The target was a peptide synthase from Legionella quinlivanii.

Target sequence: MNTQQFNTLIADEEIPDGLIDSLQKCWLELFNSTSIDLNESFFHLGADSITVLKLLFRIQQQFGIRLVFRDIFENPTINLQAHLIKCKTHELS

Starting nanobody, numbered sequentially along the chain: QVQLQESGGGLVQAGGSLRLSCAASGSSISNYLAGWYRQAPGKQREFVAISIDDRAAYAGSVKGRFTISRDNAKNTVYLQMNSLEPEDTAVYYCNVDTGTGDYWGQGTQVTVSA

Folding the sequences together gives this model.
């Protein structure tokens, strides 16, 4: 198995099942939408500071990860936030 | 699994006050995000106030006039509304966010006459 195949297999095996799905469900509920692209910006969807606060609360409740407003501004997409949550979960373990 | 019942709405003259109550049952809401939203006829529902931990946040249009509070012994959330204006006329809804779901009451009508 070459290095590229190895990295692909590790990435697939290290991605928590359902993290993206859970986070996407949260965004769909916050924006009252039926579909959001995984690379769509939280702020392009019309989010304000209350929307960010609700997102932070839901992330804390669902994943046990306490994020701050800056984390959302720097990671404005579902994909970026999922990666951040995965990294923070690893740091706590 | 959380049921919410609002009360305390009614008709009041501009400048008056009302206190809304939201009684929760089914489980304790002390650790959840609780809030108030309102919807005027023909408009989308809009944020009014939320309470999380010992903090609160308010919509700009009600800041300084409305106060959200909790009584955990009664599993109840309150909205004290002072200096009411006709623009505050709406159905007020209680909301509890458990982190995995949203729960809503059926609403209580507040009507502010000039």
């Amino acid at each position: 198995m070459n290095t590229q195949q190895f990295n692909t297999l590790i990435a697939d095996e290290e991605i928590p099942d359902g993290l993206i799905d859970s986070l996407q469900k949260c965004w769909l509920e916050l924006f009252n939408s039926t579909s959001i692209d995984l690379n769509e910006s939280f702020f392009h969807l019309g989010a304000d500071s209350i929307t960010v606060l609700k997102l932070l609360f839901r992330i804390q409740q669902q994943f046990g990860i306490r994020l701050v407003f800056r984390d959302i501004f720097e990671n404005p997409t579902i994909n970026l936030q999922a990666h951040l949550i995965k990294c923070k979960t690893h740091e706590l373990s | 699994q959380v049921q919410l019942q609002e009360s305390g709405g009614g008709l009041v003259q501009a400048g008056g006050s009302l206190r809304l109550s939201c009684a929760a049952s089914g489980s304790s809401i002390s650790n959840y995000l609780a809030g108030w939203y309102r919807q005027a006829p023909g408009k989308q529902r809009e944020f009014v106030a939320i309470s999380i931990d010992d903090r609160a946040a308010y919509a700009g249009s009600v800041k300084g006039r409305f106060t959200i509070s909790r009584d955990n012994a009664k599993n109840t959330v309150y909205l004290q509304m002072n200096s009411l204006e006709p623009e505050d006329t709406a159905v007020y809804y209680c909301n509890v966010d458990t982190g995995t779901g949203d729960y809503w009451g059926q609403g209580t009508q507040v009507t502010v006459s000039a």

All structures and effects on binding described here came from computation rather than experiment.

## Trial 1: G101S

Gly101, in the binder's CDR3, only grazed the target's Arg58. With G101S, binding was predicted to be comparable, so the starting design remained the parent sequence. The variant could not be placed reliably, leaving serine's contacts unknown.

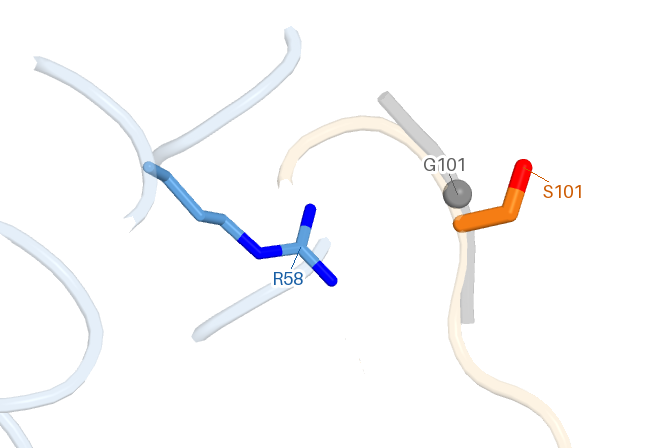
G101S near the target's Arg58, with the old residue gray, the new one orange and target residues blue. Each close-up shows one of several predicted models, with close polar atoms joined by dashes; only those that persist from model to model count as bonds in the text.

## Trial 2: R55M

Arg55 in CDR2 had no stable contact with the target. Modelled binding of the R55M variant showed a gain over the parent sequence, and the replacement was kept.

The pose shifted, and Met55 settled against the target's Leu53, Leu56, Val68 and Phe69, a hydrophobic patch that probably suited it better than a charged residue. Binder Asn31 gained a hydrogen bond to target Arg66, and binder Ala57 met target Ser49 and Ile50, while CDR3 lost a salt bridge to Lys54 and a hydrogen bond to Gln62.

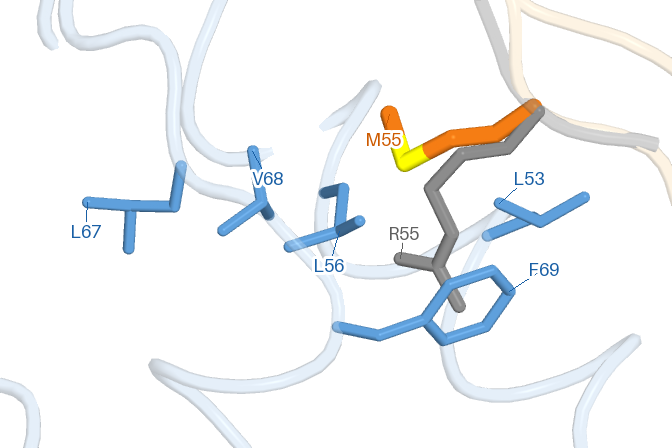
R55M with target Leu53, Leu56, Leu67, Val68 and Phe69, the old binder overlaid on the new pose.

## Trial 3: D97E

Asp97 in CDR3 lay against target Phe57 and formed a salt bridge with Arg58. D97E was expected to leave affinity intact and was not adopted. Glutamate preserved both interactions, suggesting that either acid could serve.

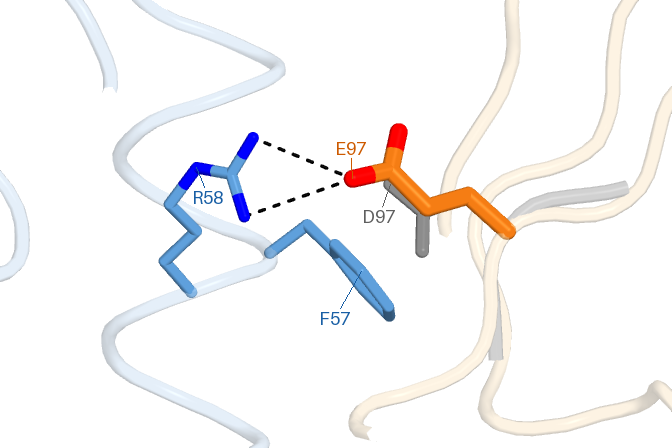
D97E beside target Phe57 and Arg58.

## Trial 4: L33F

Leu33 in CDR1 rested on target Phe57. The L33F variant was predicted to bind worse and was dropped.

Phe33 reached target Leu53 and Lys54 as well as Phe57, but the pose moved. The binder's Asn31 and Asp53 lost their bonds to target Arg66, although its Asp54 gained one. Accommodating the ring may have cost more than the new contacts returned.

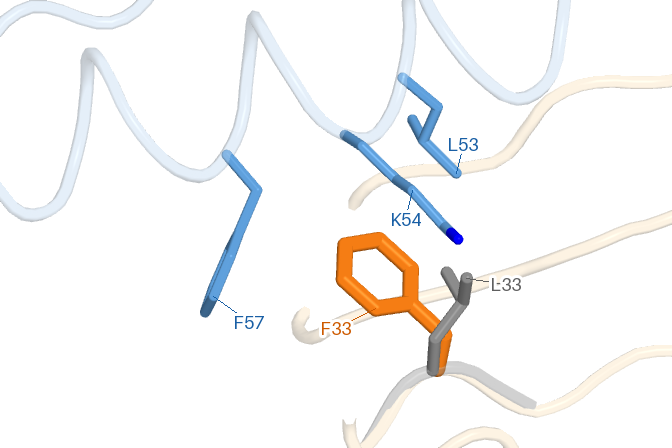
L33F with target Leu53, Lys54 and Phe57, the old binder overlaid on the new pose.

## Trial 5: L33Q

L33Q exchanged the same leucine, against target Phe57, for glutamine. This variant was computed to be a far weaker binder than the parent sequence. No reliable pose emerged, but a polar amide was plausibly a poor partner for the aromatic ring.

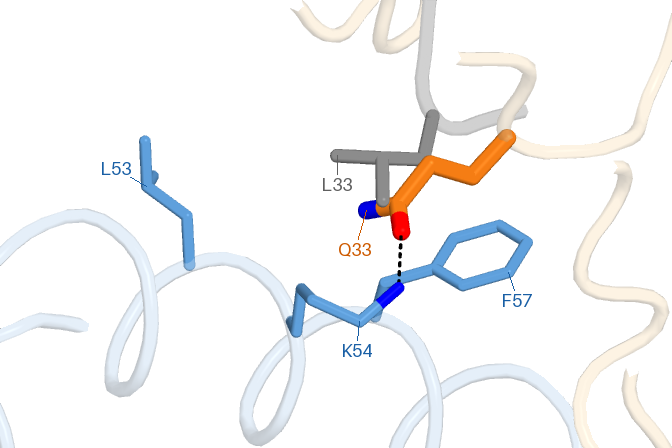
L33Q near target Leu53, Lys54 and Phe57.

## Trial 6: Y32L and D53W

Tyr32 in CDR1 brushed target Phe57 and Gln61, while Asp53 in CDR2 formed a salt bridge with target Arg66. With Y32L and D53W together, predicted binding was better, and both were carried forward.

Leu32 leaned on target Phe57, and Trp53 covered target Leu56, Gln60 and Arg66. Broader packing may have outweighed the lost salt bridge and the contacts shed by binder Ile52 and Met55, though neither replacement was tried alone.

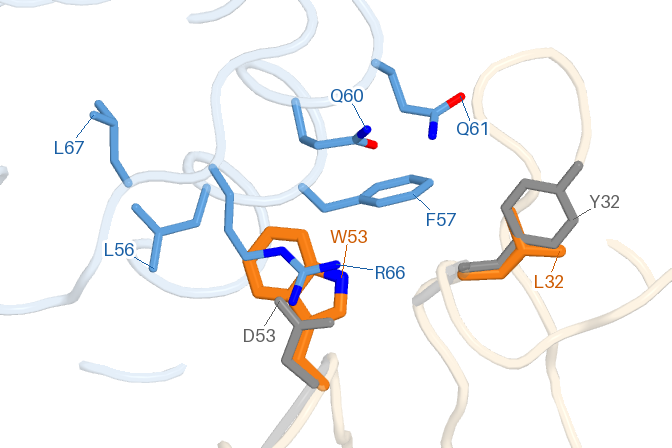
Y32L and D53W with target Leu56, Phe57, Gln60, Gln61 and Arg66.

## Trial 7: L32F and L33D

Both CDR1 leucines touched target Phe57, and Leu33 also met Lys54. When binding was modelled for L32F with L33D, the result was a large loss relative to the parent sequence, with no trustworthy pose. Given the glutamine result, a charge at position 33 was the likelier culprit, but Phe32 could have contributed.

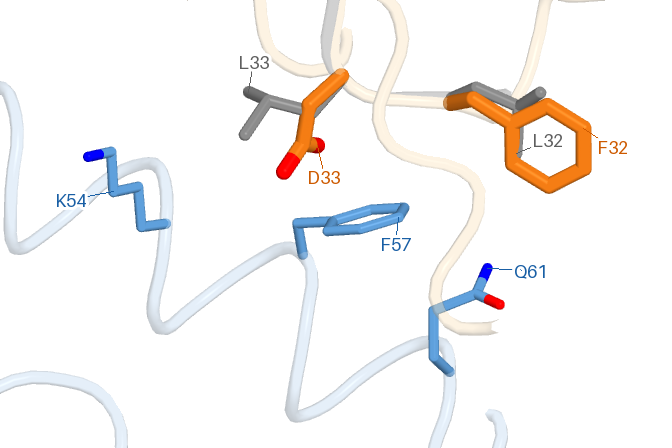
L32F and L33D overlaid on the earlier pose, with target Lys54, Phe57 and Gln61.

## Trial 8: G99S

Gly99 in CDR3 hydrogen-bonded through its backbone to target Arg58. G99S was expected to lower affinity, so glycine stayed. Ser99 lost that bond and only skimmed target Arg58 and Gln61, perhaps because a side chain disfavored the backbone shape required.

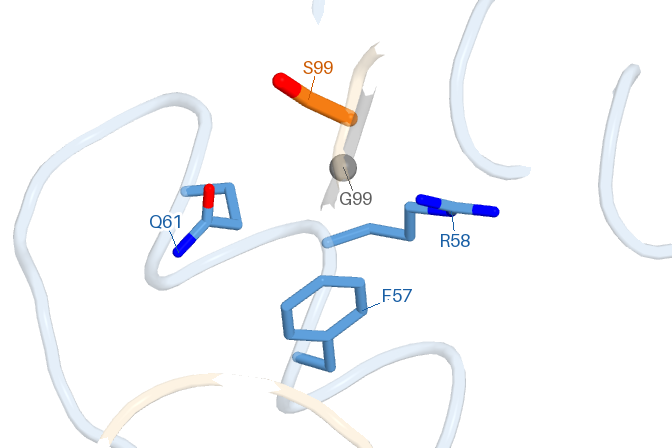
G99S near target Phe57, Arg58 and Gln61.

## Trial 9: N31D

Asn31 in CDR1 made a hydrogen bond to target Arg66. The N31D variant was predicted to bind about as well and was not kept. Asp31 formed a salt bridge with that arginine, a gain possibly offset by the cost of stripping water from the charges.

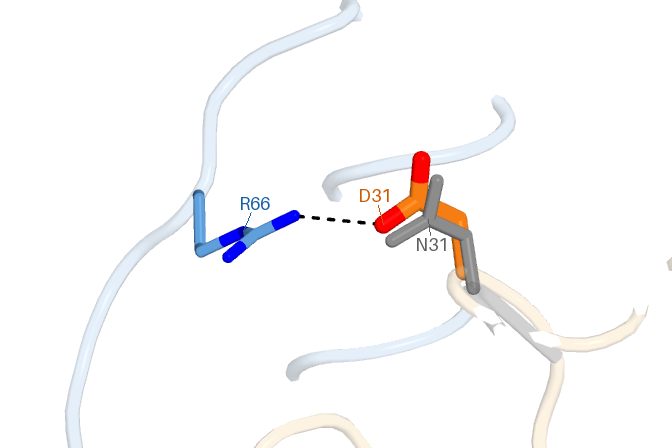
N31D beside target Arg66.

## Trial 10: L32T

Binder Leu32 sat against target Phe57. In modelled binding, the L32T variant was about level with the parent sequence, which stayed unchanged. Thr32 hardly reached the ring, but binder Ile52 regained contact with it and may have compensated.

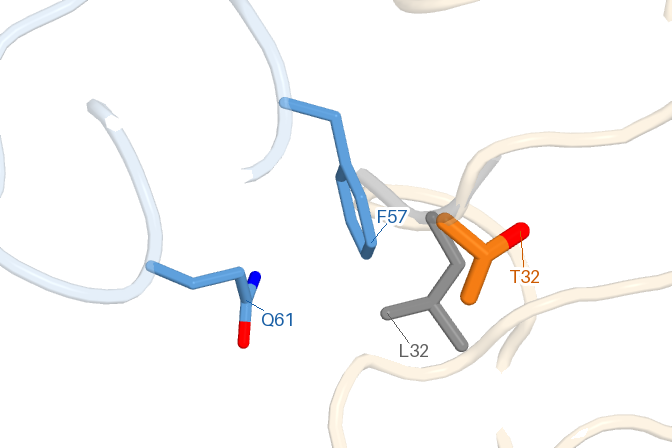
L32T near target Phe57 and Gln61.

## Trial 11: M55R

Binder Met55 now contacted target Leu53 and Leu56. With the reversion M55R, binding was predicted to be poorer, so methionine remained. Arg55 touched target Leu53 and Phe69 but not Leu56, and binder Asn31 lost its bond to target Arg66. This again suggested that the patch preferred a nonpolar partner.

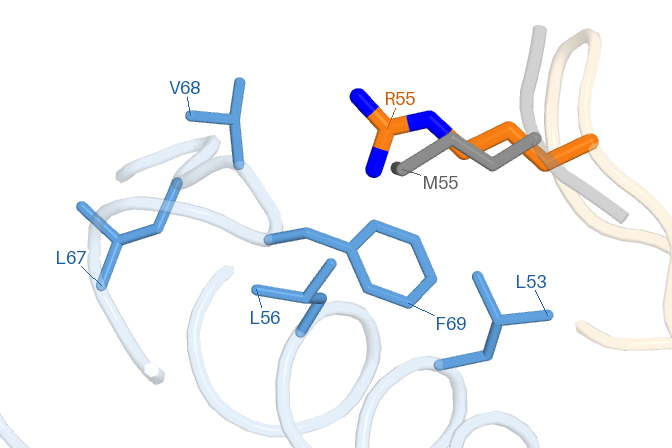
M55R with target Leu53, Leu56, Leu67, Val68 and Phe69.

## Trial 12: G99R

G99R put a long, positive side chain where the binder's glycine had bonded to target Arg58. The computed result for binding was a loss relative to the parent sequence. Arg99 lay along target Gln61 and hydrogen-bonded to its backbone, which apparently did not make up for the missing bond to Arg58.

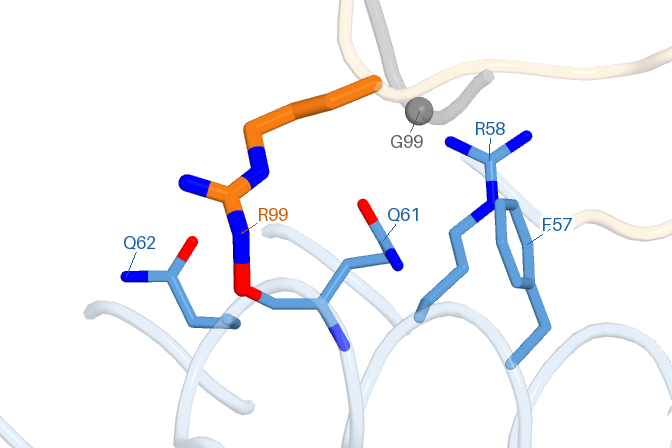
G99R near target Phe57, Arg58, Gln61 and Gln62.

## Trial 13: G99D

G99D replaced the same glycine, bonded to target Arg58, with an acid. It was expected to reduce affinity and was discarded. Asp99 made only glancing contact with target Arg58 and Gln61. Neutral, positive and negative replacements had all lost the backbone bond, pointing to geometry more than charge.

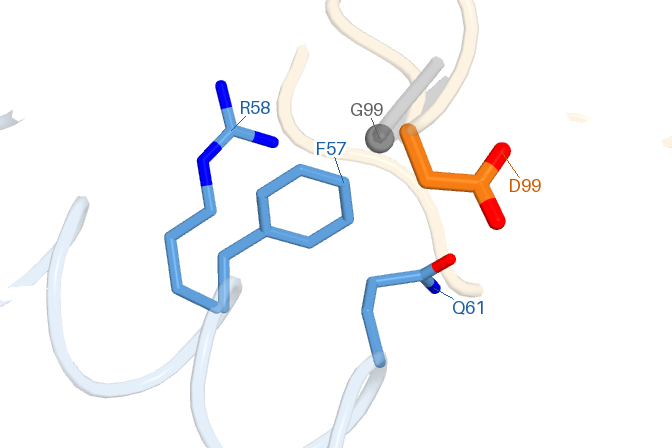
G99D near target Phe57, Arg58 and Gln61.

## Trial 14: I50A

The binder's Ile50, in CDR2, pressed against the target's own Ile50 and Leu53. The I50A variant was predicted to bind far better and became the parent sequence.

Ala50 scarcely reached either residue, and binder Ala57 lost contact with target Ile50, but binder Leu33 now met target Leu53. The contacts alone did not explain so large a gain. Possibly the branched isoleucine had kept the target helix from seating comfortably.

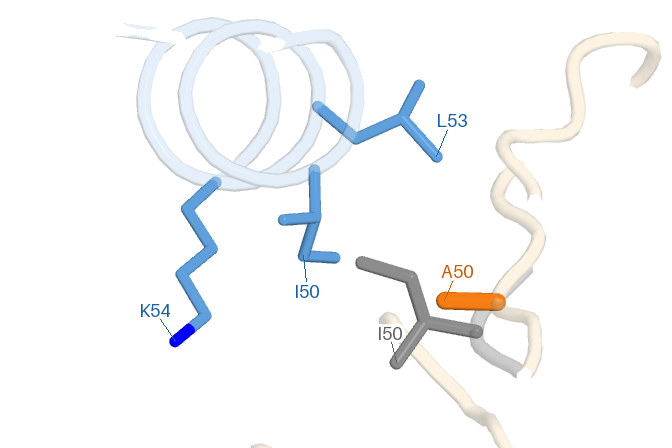
Binder I50A with target Ile50, Leu53 and Lys54.

## Trial 15: L33S

Binder Leu33 by now touched target Leu53, Lys54 and Phe57. The L33S variant was computed to be a much weaker binder than the parent sequence. Ser33 retained only Phe57 and was probably too small and polar to fill leucine's place.

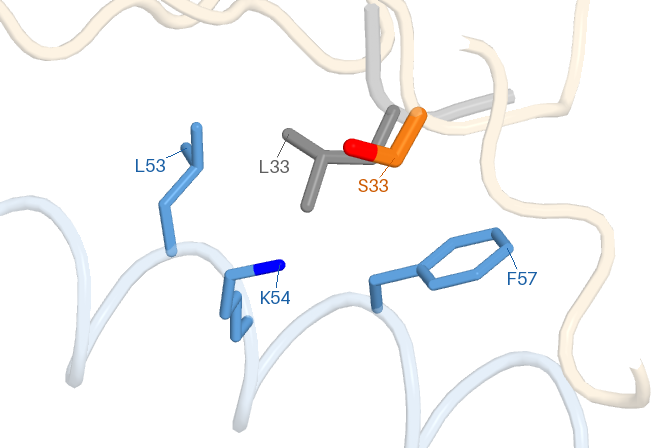
L33S with target Leu53, Lys54 and Phe57.

## Trial 16: M55L

Binder Met55 once more spanned target Leu53, Leu56, Val68 and Phe69. With M55L, predicted binding was comparable, and methionine was retained. Leu55 reached only Leu53 and Phe69, as arginine had, so nonpolar character seemed to matter more than covering the whole patch.

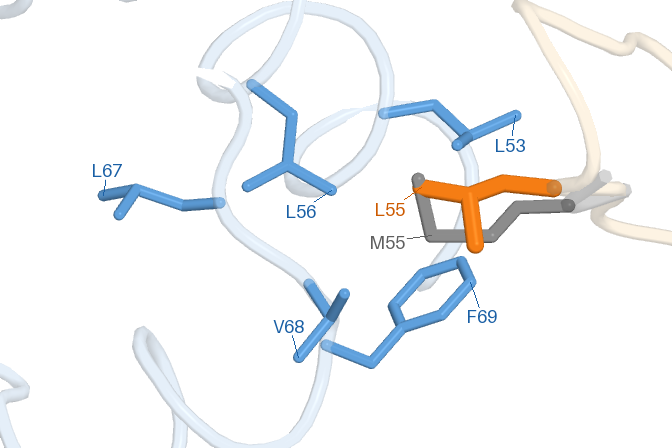
M55L with target Leu53, Leu56, Leu67, Val68 and Phe69.

## Trial 17: I52V

Ile52 in CDR2 rested on target Leu53 and Phe57. Modelled binding for I52V came out on a par with the parent sequence, so isoleucine stayed. Val52 kept only Leu53, while binder Trp53 picked up Phe57, perhaps making up the difference.

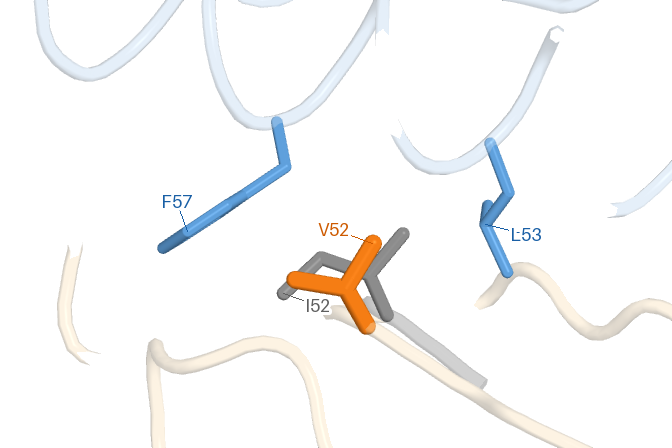
I52V beside target Leu53 and Phe57.

## The resulting design and its lessons

The best design carried Y32L, I50A, D53W and R55M. It was predicted to bind far better than the starting nanobody, with a confidently modelled interface.

Final sequence: QVQLQESGGGLVQAGGSLRLSCAASGSSISNLLAGWYRQAPGKQREFVAASIWDMAAYAGSVKGRFTISRDNAKNTVYLQMNSLEPEDTAVYYCNVDTGTGDYWGQGTQVTVSA

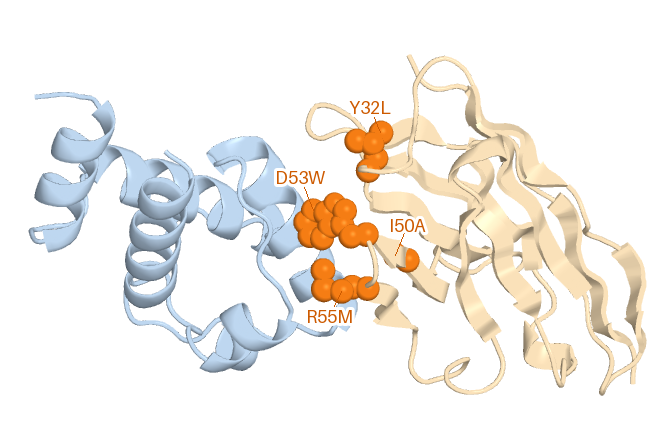
The final complex, with the target pale blue, the binder pale orange and the side chains from Y32L, I50A, D53W and R55M as orange spheres.

The predictions favored a nonpolar surface fitted around the target's Leu53, Leu56 and Phe57. On the binder, that meant leucine at 33, methionine or leucine at 55, and isoleucine or valine at 52, with a small alanine at 50. Trp53, introduced together with Leu32, extended the packing toward target Gln60 and Arg66, and position 32 also tolerated threonine. Binder Phe47 and Ala57 covered target Ile50 and Ser49, respectively.

The favored polar contacts centered on target Arg58, which paired with either acid at binder position 97 and with the backbone of Gly99. The choices to avoid in the binder, on these predictions, were a polar residue or a bulky phenylalanine at 33, a return to isoleucine at 50 or arginine at 55, and replacing the glycine at 99.